# Mutating a nanobody against an HPt domain-containing protein

The target is an HPt domain-containing protein from Eubacteriales.

Target sequence: MDDFERIFEAYGADYQVTLGRFMGNRKMYMKFLGMLFQDENLSKLGDALEQGDMTSAFEAAHTLKGVTGNMGLTPLYDAVCTIVEPLRTGEDREDYTKMYEDVCRQFKRAEKLRADLAEISE

Starting nanobody, numbered sequentially rather than by an antibody scheme: EVQLVESGGGLVQPGRSLTLSCAASGFILLLVITGWYRQAPGKQRELVAAIFSRWTFYADSVKGRFTISRDNAKNSIYLQMNSLRPEDTALYYCAASGRVTGETYWGQGTQVTVSS

Predicted structure:
């Protein structure tokens, strides 16, 4: 087990399954991982929740769910799933802001993973 | 059942263009990593291009000449191949990865031959 796999699994991700989705291609994985942190769907989700636009919020959250799930970012994926489920049915809730803050916190943790992986891939 | 069906291969002269198509059933291609791979006789299968969400990745050997795209309504991906060279001759495969297992599903391939 090399440092990439070790760091990836310490974050809470399944290395074998995740890299299998990317055919073991770490270069491609790292390119797409970098693009995730430039993606606008996190800010779109926040904006839609602030505006009470549940349809747009669901669309942004659902996109994040697909991307984070395929990228094996399990702690982040779980936080996204938590907010996606009530948004799927348009459920009236007072805690969407707290759920969104949890997603943002997990996004920062995943960014640290990316930075750590990028450093050892030098 | 997952099925990936390639089409569009053929014999073309160097410098010409060709478009490959791959239609999928049993998968929603928007939700997974999908792409094109190729294998020339006696060589290892290599990634040509991949698409994930709205992001693309290309092998260095095809950058600027090949373009991958996805049509979500038709659940299909395409490979536009311009400025074809003899070294692009290969069996071209469509591939998609299962979300749960990370297992790759392959089409049967379509032959591209670039020869004068």

Every structure and effect below comes from computing and comparing predictions, not from measurement.

1. Trp55, in the binder's CDR2, rests against the target's Phe32, Met35, Leu36, Asp39 and Val67. Does Trp55Gly improve predicted binding, or is it a liability? It's a liability, and the starting design remains the current lead. Glycine only grazes Phe32 and Met35, and the binder's Phe52 loses contact with target Phe22. Removing the large indole ring probably leaves a mostly hydrophobic patch uncovered.

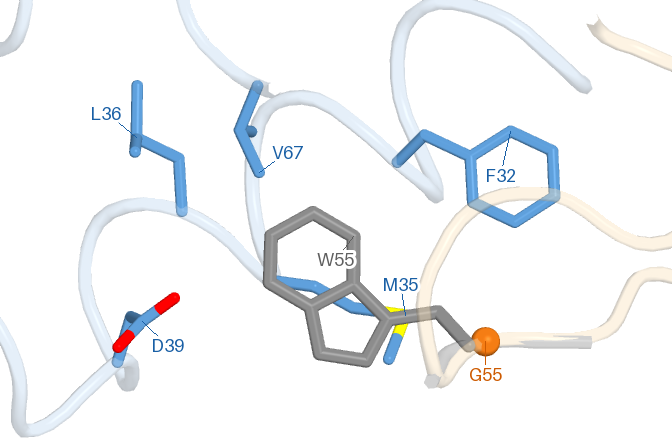
Trp55Gly, with the old side chain in gray, the new residue in orange, and target Phe32, Met35, Leu36, Asp39 and Val67 in blue. Each close-up shows one of several predicted models, with close polar atoms joined by dashes; some don't hold up in repeat predictions, and the text doesn't count them.

2. Consider Ile28Val, at a CDR1 position with no lasting target contact. Does it raise, lower, or preserve binding? The prediction is that it preserves it, and the mutation is not kept. Valine stays clear of the target too, which may be why one carbon fewer matters so little. A salt bridge appears between binder Asp60 and target Lys27, without evident benefit.

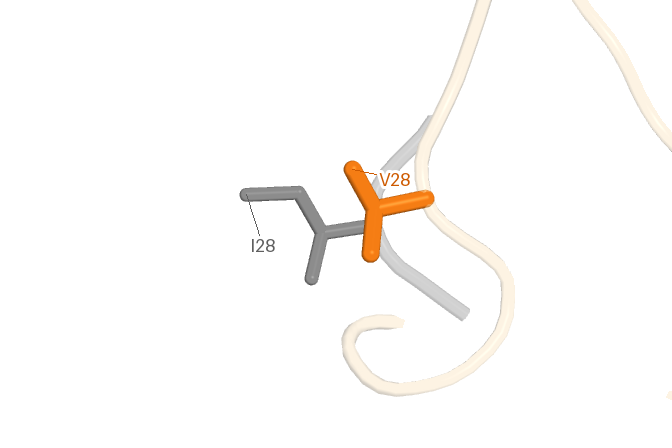
Ile28Val, with no target residue near enough to show.

3. In CDR3, Ser97 lies against target Arg21 and hydrogen-bonds to its backbone. Does Ser97Asp cost us anything in binding? Yes, predicted binding falls sharply, so serine stays. Aspartate still touches Arg21 but loses the hydrogen bond. The binder's Arg99 loses its backbone bond to Arg21 as well, and its Leu31 and Ile33 let go of target Asn70. An acid beside an arginine sounds attractive, but this site probably needs a hydrogen-bond donor for the backbone, a role a carboxylate cannot fill.

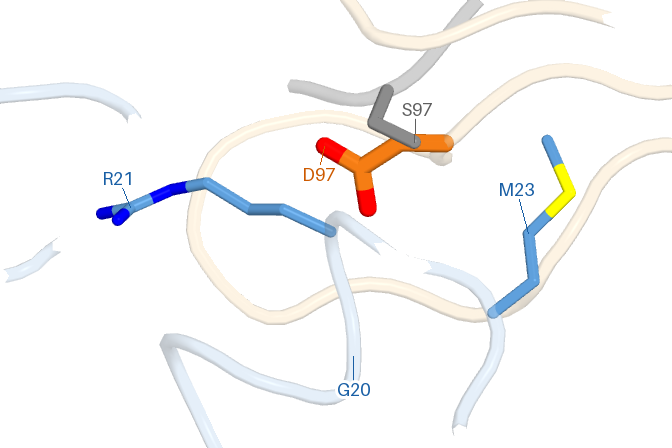
Ser97Asp beside target Gly20, Arg21 and Met23.

4. Ile33, in CDR1, touches the target's Arg21, Phe22 and Asn70. Would the Ile33Val mutant outcompete the current lead? Yes, it is predicted to, and it becomes the new lead. Valine keeps Arg21 and Phe22 while trading Asn70 for target Met23 and Met28. The shorter branched side chain may let this part of the binder settle closer to the two methionines.

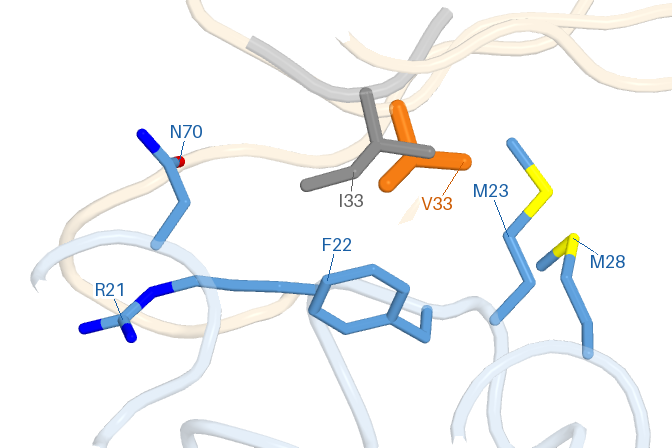
Ile33Val among target Arg21, Phe22, Met23, Met28 and Asn70.

5. Next door, the binder's Val32 has no consistent contact with the target. Does Val32Ser improve binding, or is it a liability? Neither; it's predicted to be neutral, and valine stays. Serine just brushes target Asn70. With so little contact either way, a polar side chain seems to serve about as well as a hydrophobic one.

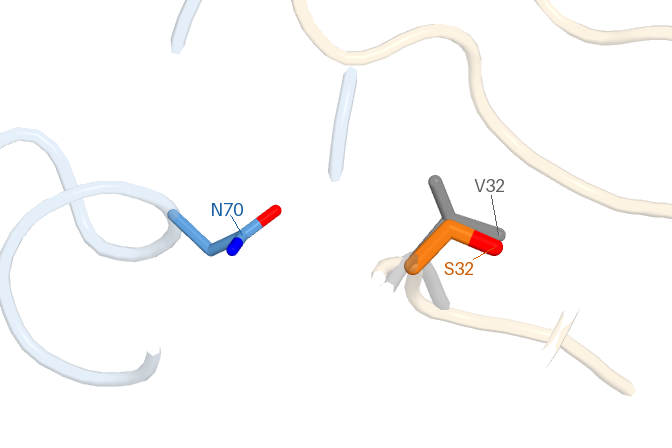
Val32Ser near target Asn70.

6. Consider Ser97Thr. In the current lead, the serine leans on target Arg21 and hydrogen-bonds to the backbone of Gly20 and Arg21. Does the mutation raise, lower, or preserve predicted binding? It raises it, and Thr97 is carried forward. Threonine gives up the Gly20 bond, keeps both interactions with Arg21 and adds contact with target Met23. The likely advantage is that it retains a hydroxyl while offering a methyl group for packing.

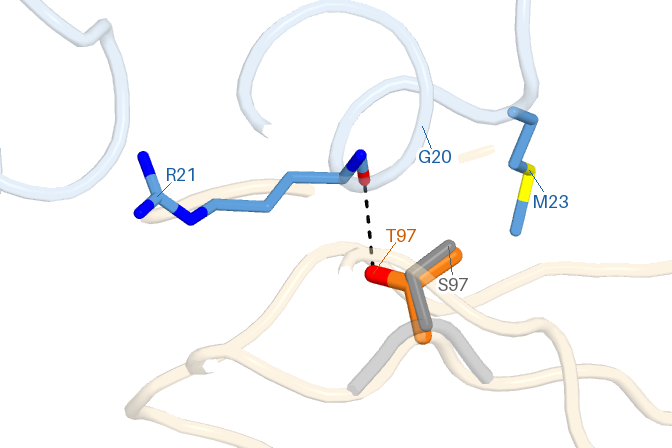
Ser97Thr with target Gly20, Arg21 and Met23.

7. The binder's Val33 sits against target Arg21, Phe22, Met23 and Met28. Does reverting it with Val33Ile cost us anything? Yes, a great deal of predicted binding is lost, and valine is retained. Isoleucine again touches target Asn70 in place of the methionines. The binder's Ala50 comes away from Met28 and its Phe52 from Phe22, and new methionine contacts elsewhere do not compensate. One extra carbon appears to be enough to disturb the fit.

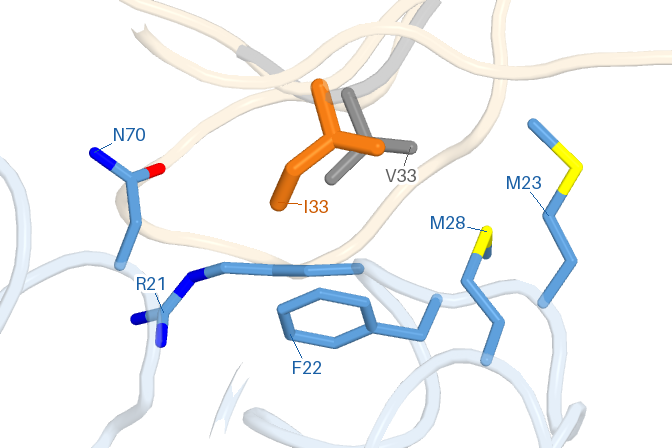
Val33Ile among target Arg21, Phe22, Met23, Met28 and Asn70.

8. Phe52, in CDR2, nestles among the target's Phe22, Phe32, Val67, Asn70 and Met71. Would the Phe52Ile mutant outcompete the current lead? No, it is expected to lose by a wide margin, and it is dropped. Isoleucine misses Val67 and Met71, and two backbone hydrogen bonds disappear: binder Leu31 to target Asn70, and binder Thr56 to target Lys31. Hydrophobicity alone seems insufficient without the reach and flat face of the ring.

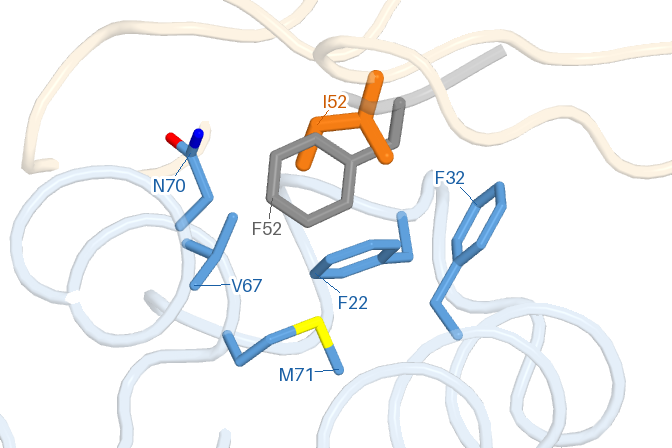
Phe52Ile surrounded by target Phe22, Phe32, Val67, Asn70 and Met71.

9. Phe52Leu replaces that same ring, while Thr97Tyr replaces the threonine that bonds to target Arg21 and touches Met23. Does the pair improve binding, or is it a liability? It's a serious liability in the prediction, and neither mutation is kept. Leucine also falls short of target Val67 and Met71. Tyrosine touches Arg21 but has neither the hydrogen bond nor the Met23 contact, and binder Arg99 loses its bond to Arg21. Both sites look impaired, so the blame cannot be assigned to just one.

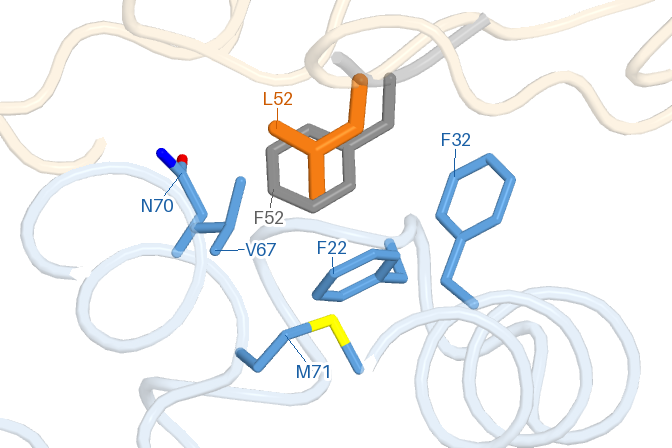
Phe52Leu with target Phe22, Phe32, Val67, Asn70 and Met71.

10. Consider Ser53Tyr, at a CDR2 serine that only skims target Val67. Does it raise, lower, or preserve binding? It raises computed binding, and this mutant takes the lead. Tyrosine hydrogen-bonds to the target's Asp39 and Asn41 and lies against Asp39, Thr63 and Val67. Its ring probably spans a gap that serine could not, bringing a hydroxyl to polar partners. The gain comes despite losing the salt bridge from binder Asp60 to target Lys27.

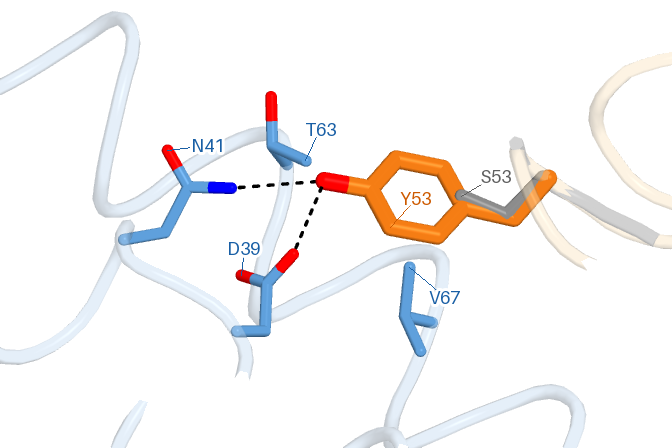
Ser53Tyr beside target Asp39, Asn41, Thr63 and Val67.

11. In CDR3, Thr97 bonds to the backbone of target Arg21 and touches Met23, while Gly102 lightly brushes target Val17, Gly20 and Arg21. Do Thr97His and Gly102His together cost us anything? Yes, modelled binding drops steeply, and both are discarded. His97 bonds to Gly20 instead and loses Met23, His102 only grazes Val17, and binder Arg99 again loses its bond to Arg21. A ring may be too bulky at 97, though the loss of a flexible glycine could also contribute.

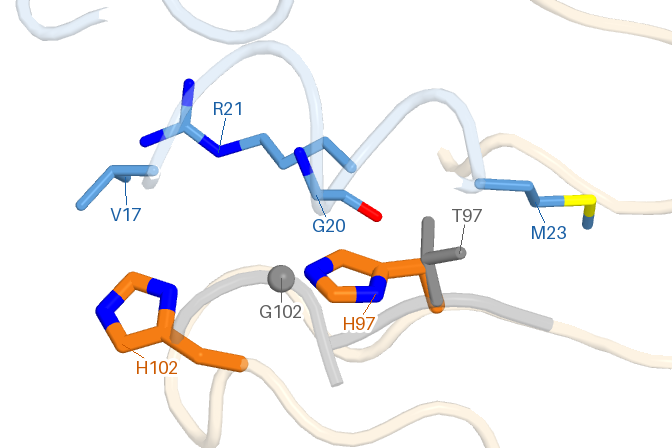
Thr97His and Gly102His near target Val17, Gly20, Arg21 and Met23.

12. Leu29, in CDR1, makes no regular target contact, whereas Arg99, in CDR3, has a backbone hydrogen bond to target Arg21 and touches Asn70. Would a mutant with Leu29Ala and Arg99Tyr outcompete the current lead? Yes, the prediction favors it, and both mutations are carried forward. Tyr99 keeps those interactions and also rests against Arg21. Binder Val32 now meets target Arg21, Phe22 and Asn70, although some contacts lapse, including binder Leu31's bond to Asn70. Replacing a positive charge with an aromatic ring beside Arg21 plausibly helps, but neither mutation is tested alone.

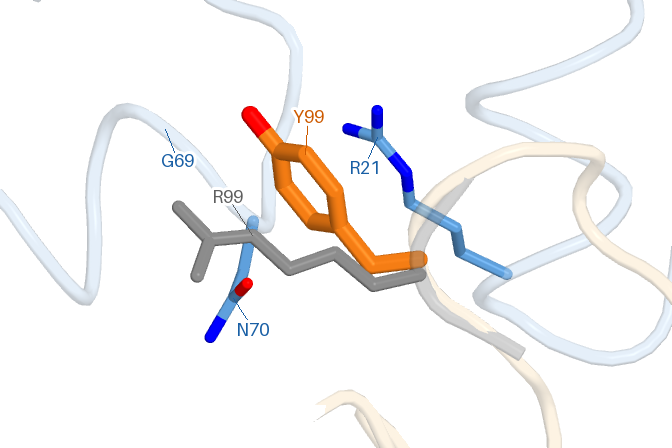
Arg99Tyr with target Arg21, Gly69 and Asn70.

13. The binder's Arg54 forms a salt bridge with target Glu40, and its Thr101 sits just within reach of target Val17. Does combining Arg54Met with Thr101Ala improve binding, or is it a liability? Neither; the computed effect is neutral, and the current lead stands. Methionine finds no stable partner, while alanine keeps the faint Val17 contact. The salt bridge may be worth little, as is common where water competes for the charges.

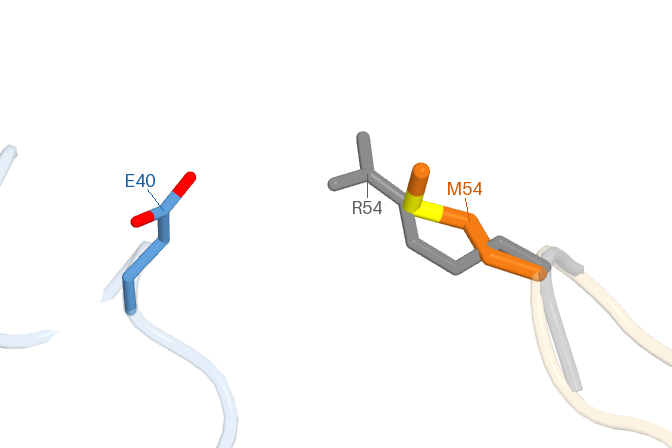
Arg54Met near target Glu40.

14. Consider Gly98Asp, at a CDR3 glycine in marginal contact with target Arg21. Does it raise, lower, or preserve binding? Predicted binding is preserved, and glycine stays. Aspartate's contact is just as marginal, with no salt bridge, while binder Tyr53 regains its packing against target Asp39. The acid is probably tolerated here because, unlike at 97, it displaces no hydrogen bond to the target.

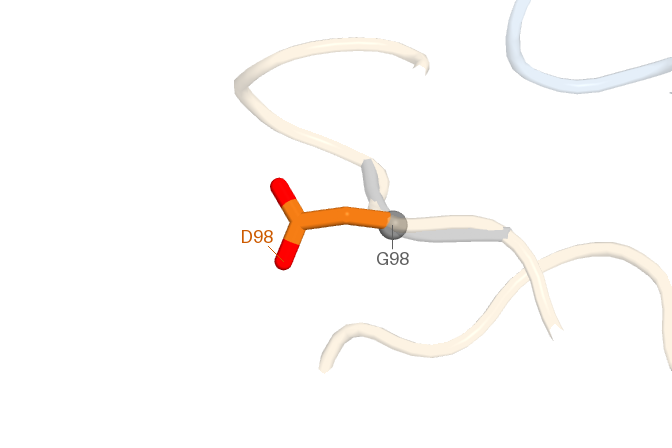
Gly98Asp, with no target residue close enough to be drawn.

15. The binder's Val33 now lies against target Phe22 and Met23, and its Thr101 still skims target Val17. Do Val33Lys and Thr101Arg cost us anything? Yes, the predicted loss is large, and the pair is rejected. Lysine touches Phe22, Met23 and Met28, but binder Val32 loses Phe22 and binder Ala50 loses Met28. Arginine merely grazes Val17. A long, charged side chain in the snug hydrophobic site at 33 is the likelier culprit, though this double mutant cannot prove it.

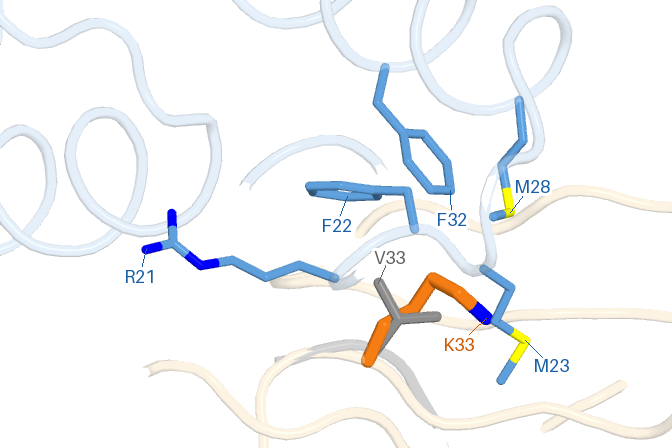
Val33Lys among target Arg21, Phe22, Met23, Met28 and Phe32.

16. Ala50, in CDR2, touches target Met28. Would the Ala50Ser mutant outcompete the current lead? Plausibly not; they look evenly matched in the prediction, so alanine remains. Serine holds the same contact, and the binder's framework residue Leu47 also reaches Met28. Serine is presumably small enough to fit much the same space.

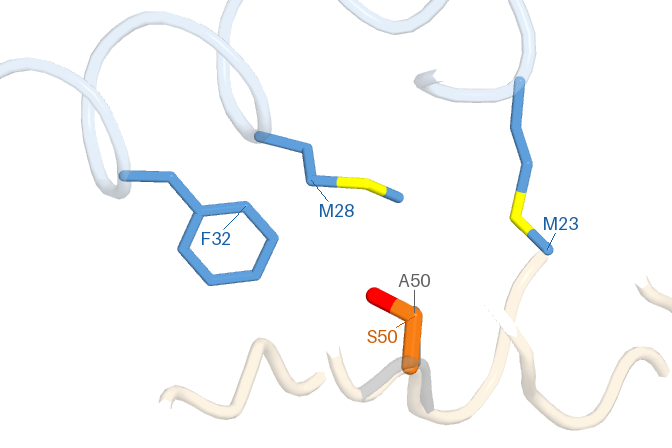
Ala50Ser beside target Met23, Met28 and Phe32.

17. Back in CDR3, Thr101 has only its glancing contact with target Val17. Does Thr101Gly improve binding, or is it a liability? Neither; modelled binding is about the same, and threonine stays. Glycine brushes Val17 too, suggesting that the side chain here contributes little.

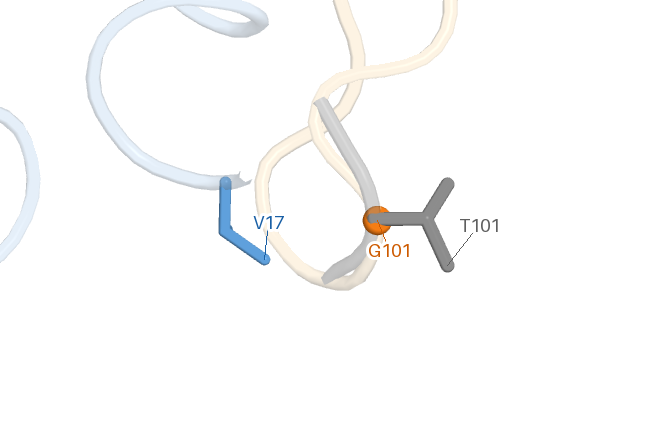
Thr101Gly near target Val17.

18. Consider Ala95Asp, at a CDR3 alanine that now only just reaches target Met23. Does it raise, lower, or preserve binding? It is predicted to preserve it, and the mutation is not adopted. Aspartate's contact is equally faint. Elsewhere in the binder, Thr97 loses Met23 while Ala50 gains it, and Tyr53 settles against target Asp39. These shifts may offset one another, though the contacts do not show why a charge is tolerated here.

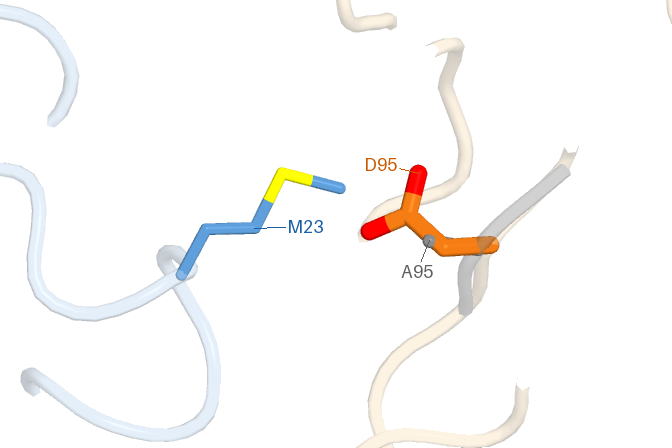
Ala95Asp beside target Met23.

The best design overall is mutant 12, which carries Leu29Ala, Ile33Val, Ser53Tyr, Ser97Thr and Arg99Tyr. It is predicted to bind far better than the starting nanobody, and its interface is modelled with confidence.

Final sequence: EVQLVESGGGLVQPGRSLTLSCAASGFIALLVVTGWYRQAPGKQRELVAAIFYRWTFYADSVKGRFTISRDNAKNSIYLQMNSLRPEDTALYYCAATGYVTGETYWGQGTQVTVSS

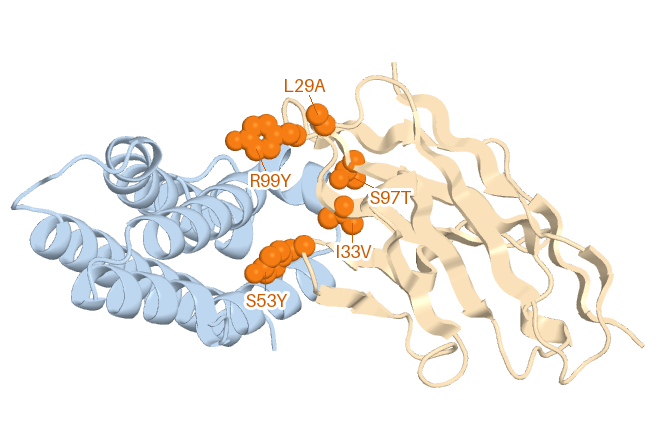
The final complex, with the target in pale blue, the binder in pale orange, and side chains that differ from the start as orange spheres.

So what does this target want from a binder? The predictions favor aromatic side chains in CDR2 against its helices. The binder's Phe52 reaches target Phe22, Phe32, Val67 and Met71, while its Trp55 covers the adjoining patch at Met35 and Leu36. Tyr53 adds a ring whose hydroxyl can reach target Asp39 and Asn41. Phe57, Thr56 and the framework's Tyr37 also contact the target, though no mutant tests them.

Around the target's Arg21, Phe22 and Met23, the predictions favor compact side chains: valine at binder position 33, and threonine at 97 to combine a bond to the target's backbone with packing. Tyrosine at 99 suits the surface by target Arg21 and Asn70, although its benefit is seen only together with Leu29Ala.

The changes tried at binder positions 28, 32, 50, 54, 95 and 98 make little predicted difference, as does shrinking 101. What the predictions argue against is removing the rings at 52 and 55, enlarging Val33 to isoleucine, or putting aspartate at 97. On the less direct evidence of double mutants, lysine at 33 and bulky rings at 97 are also best avoided.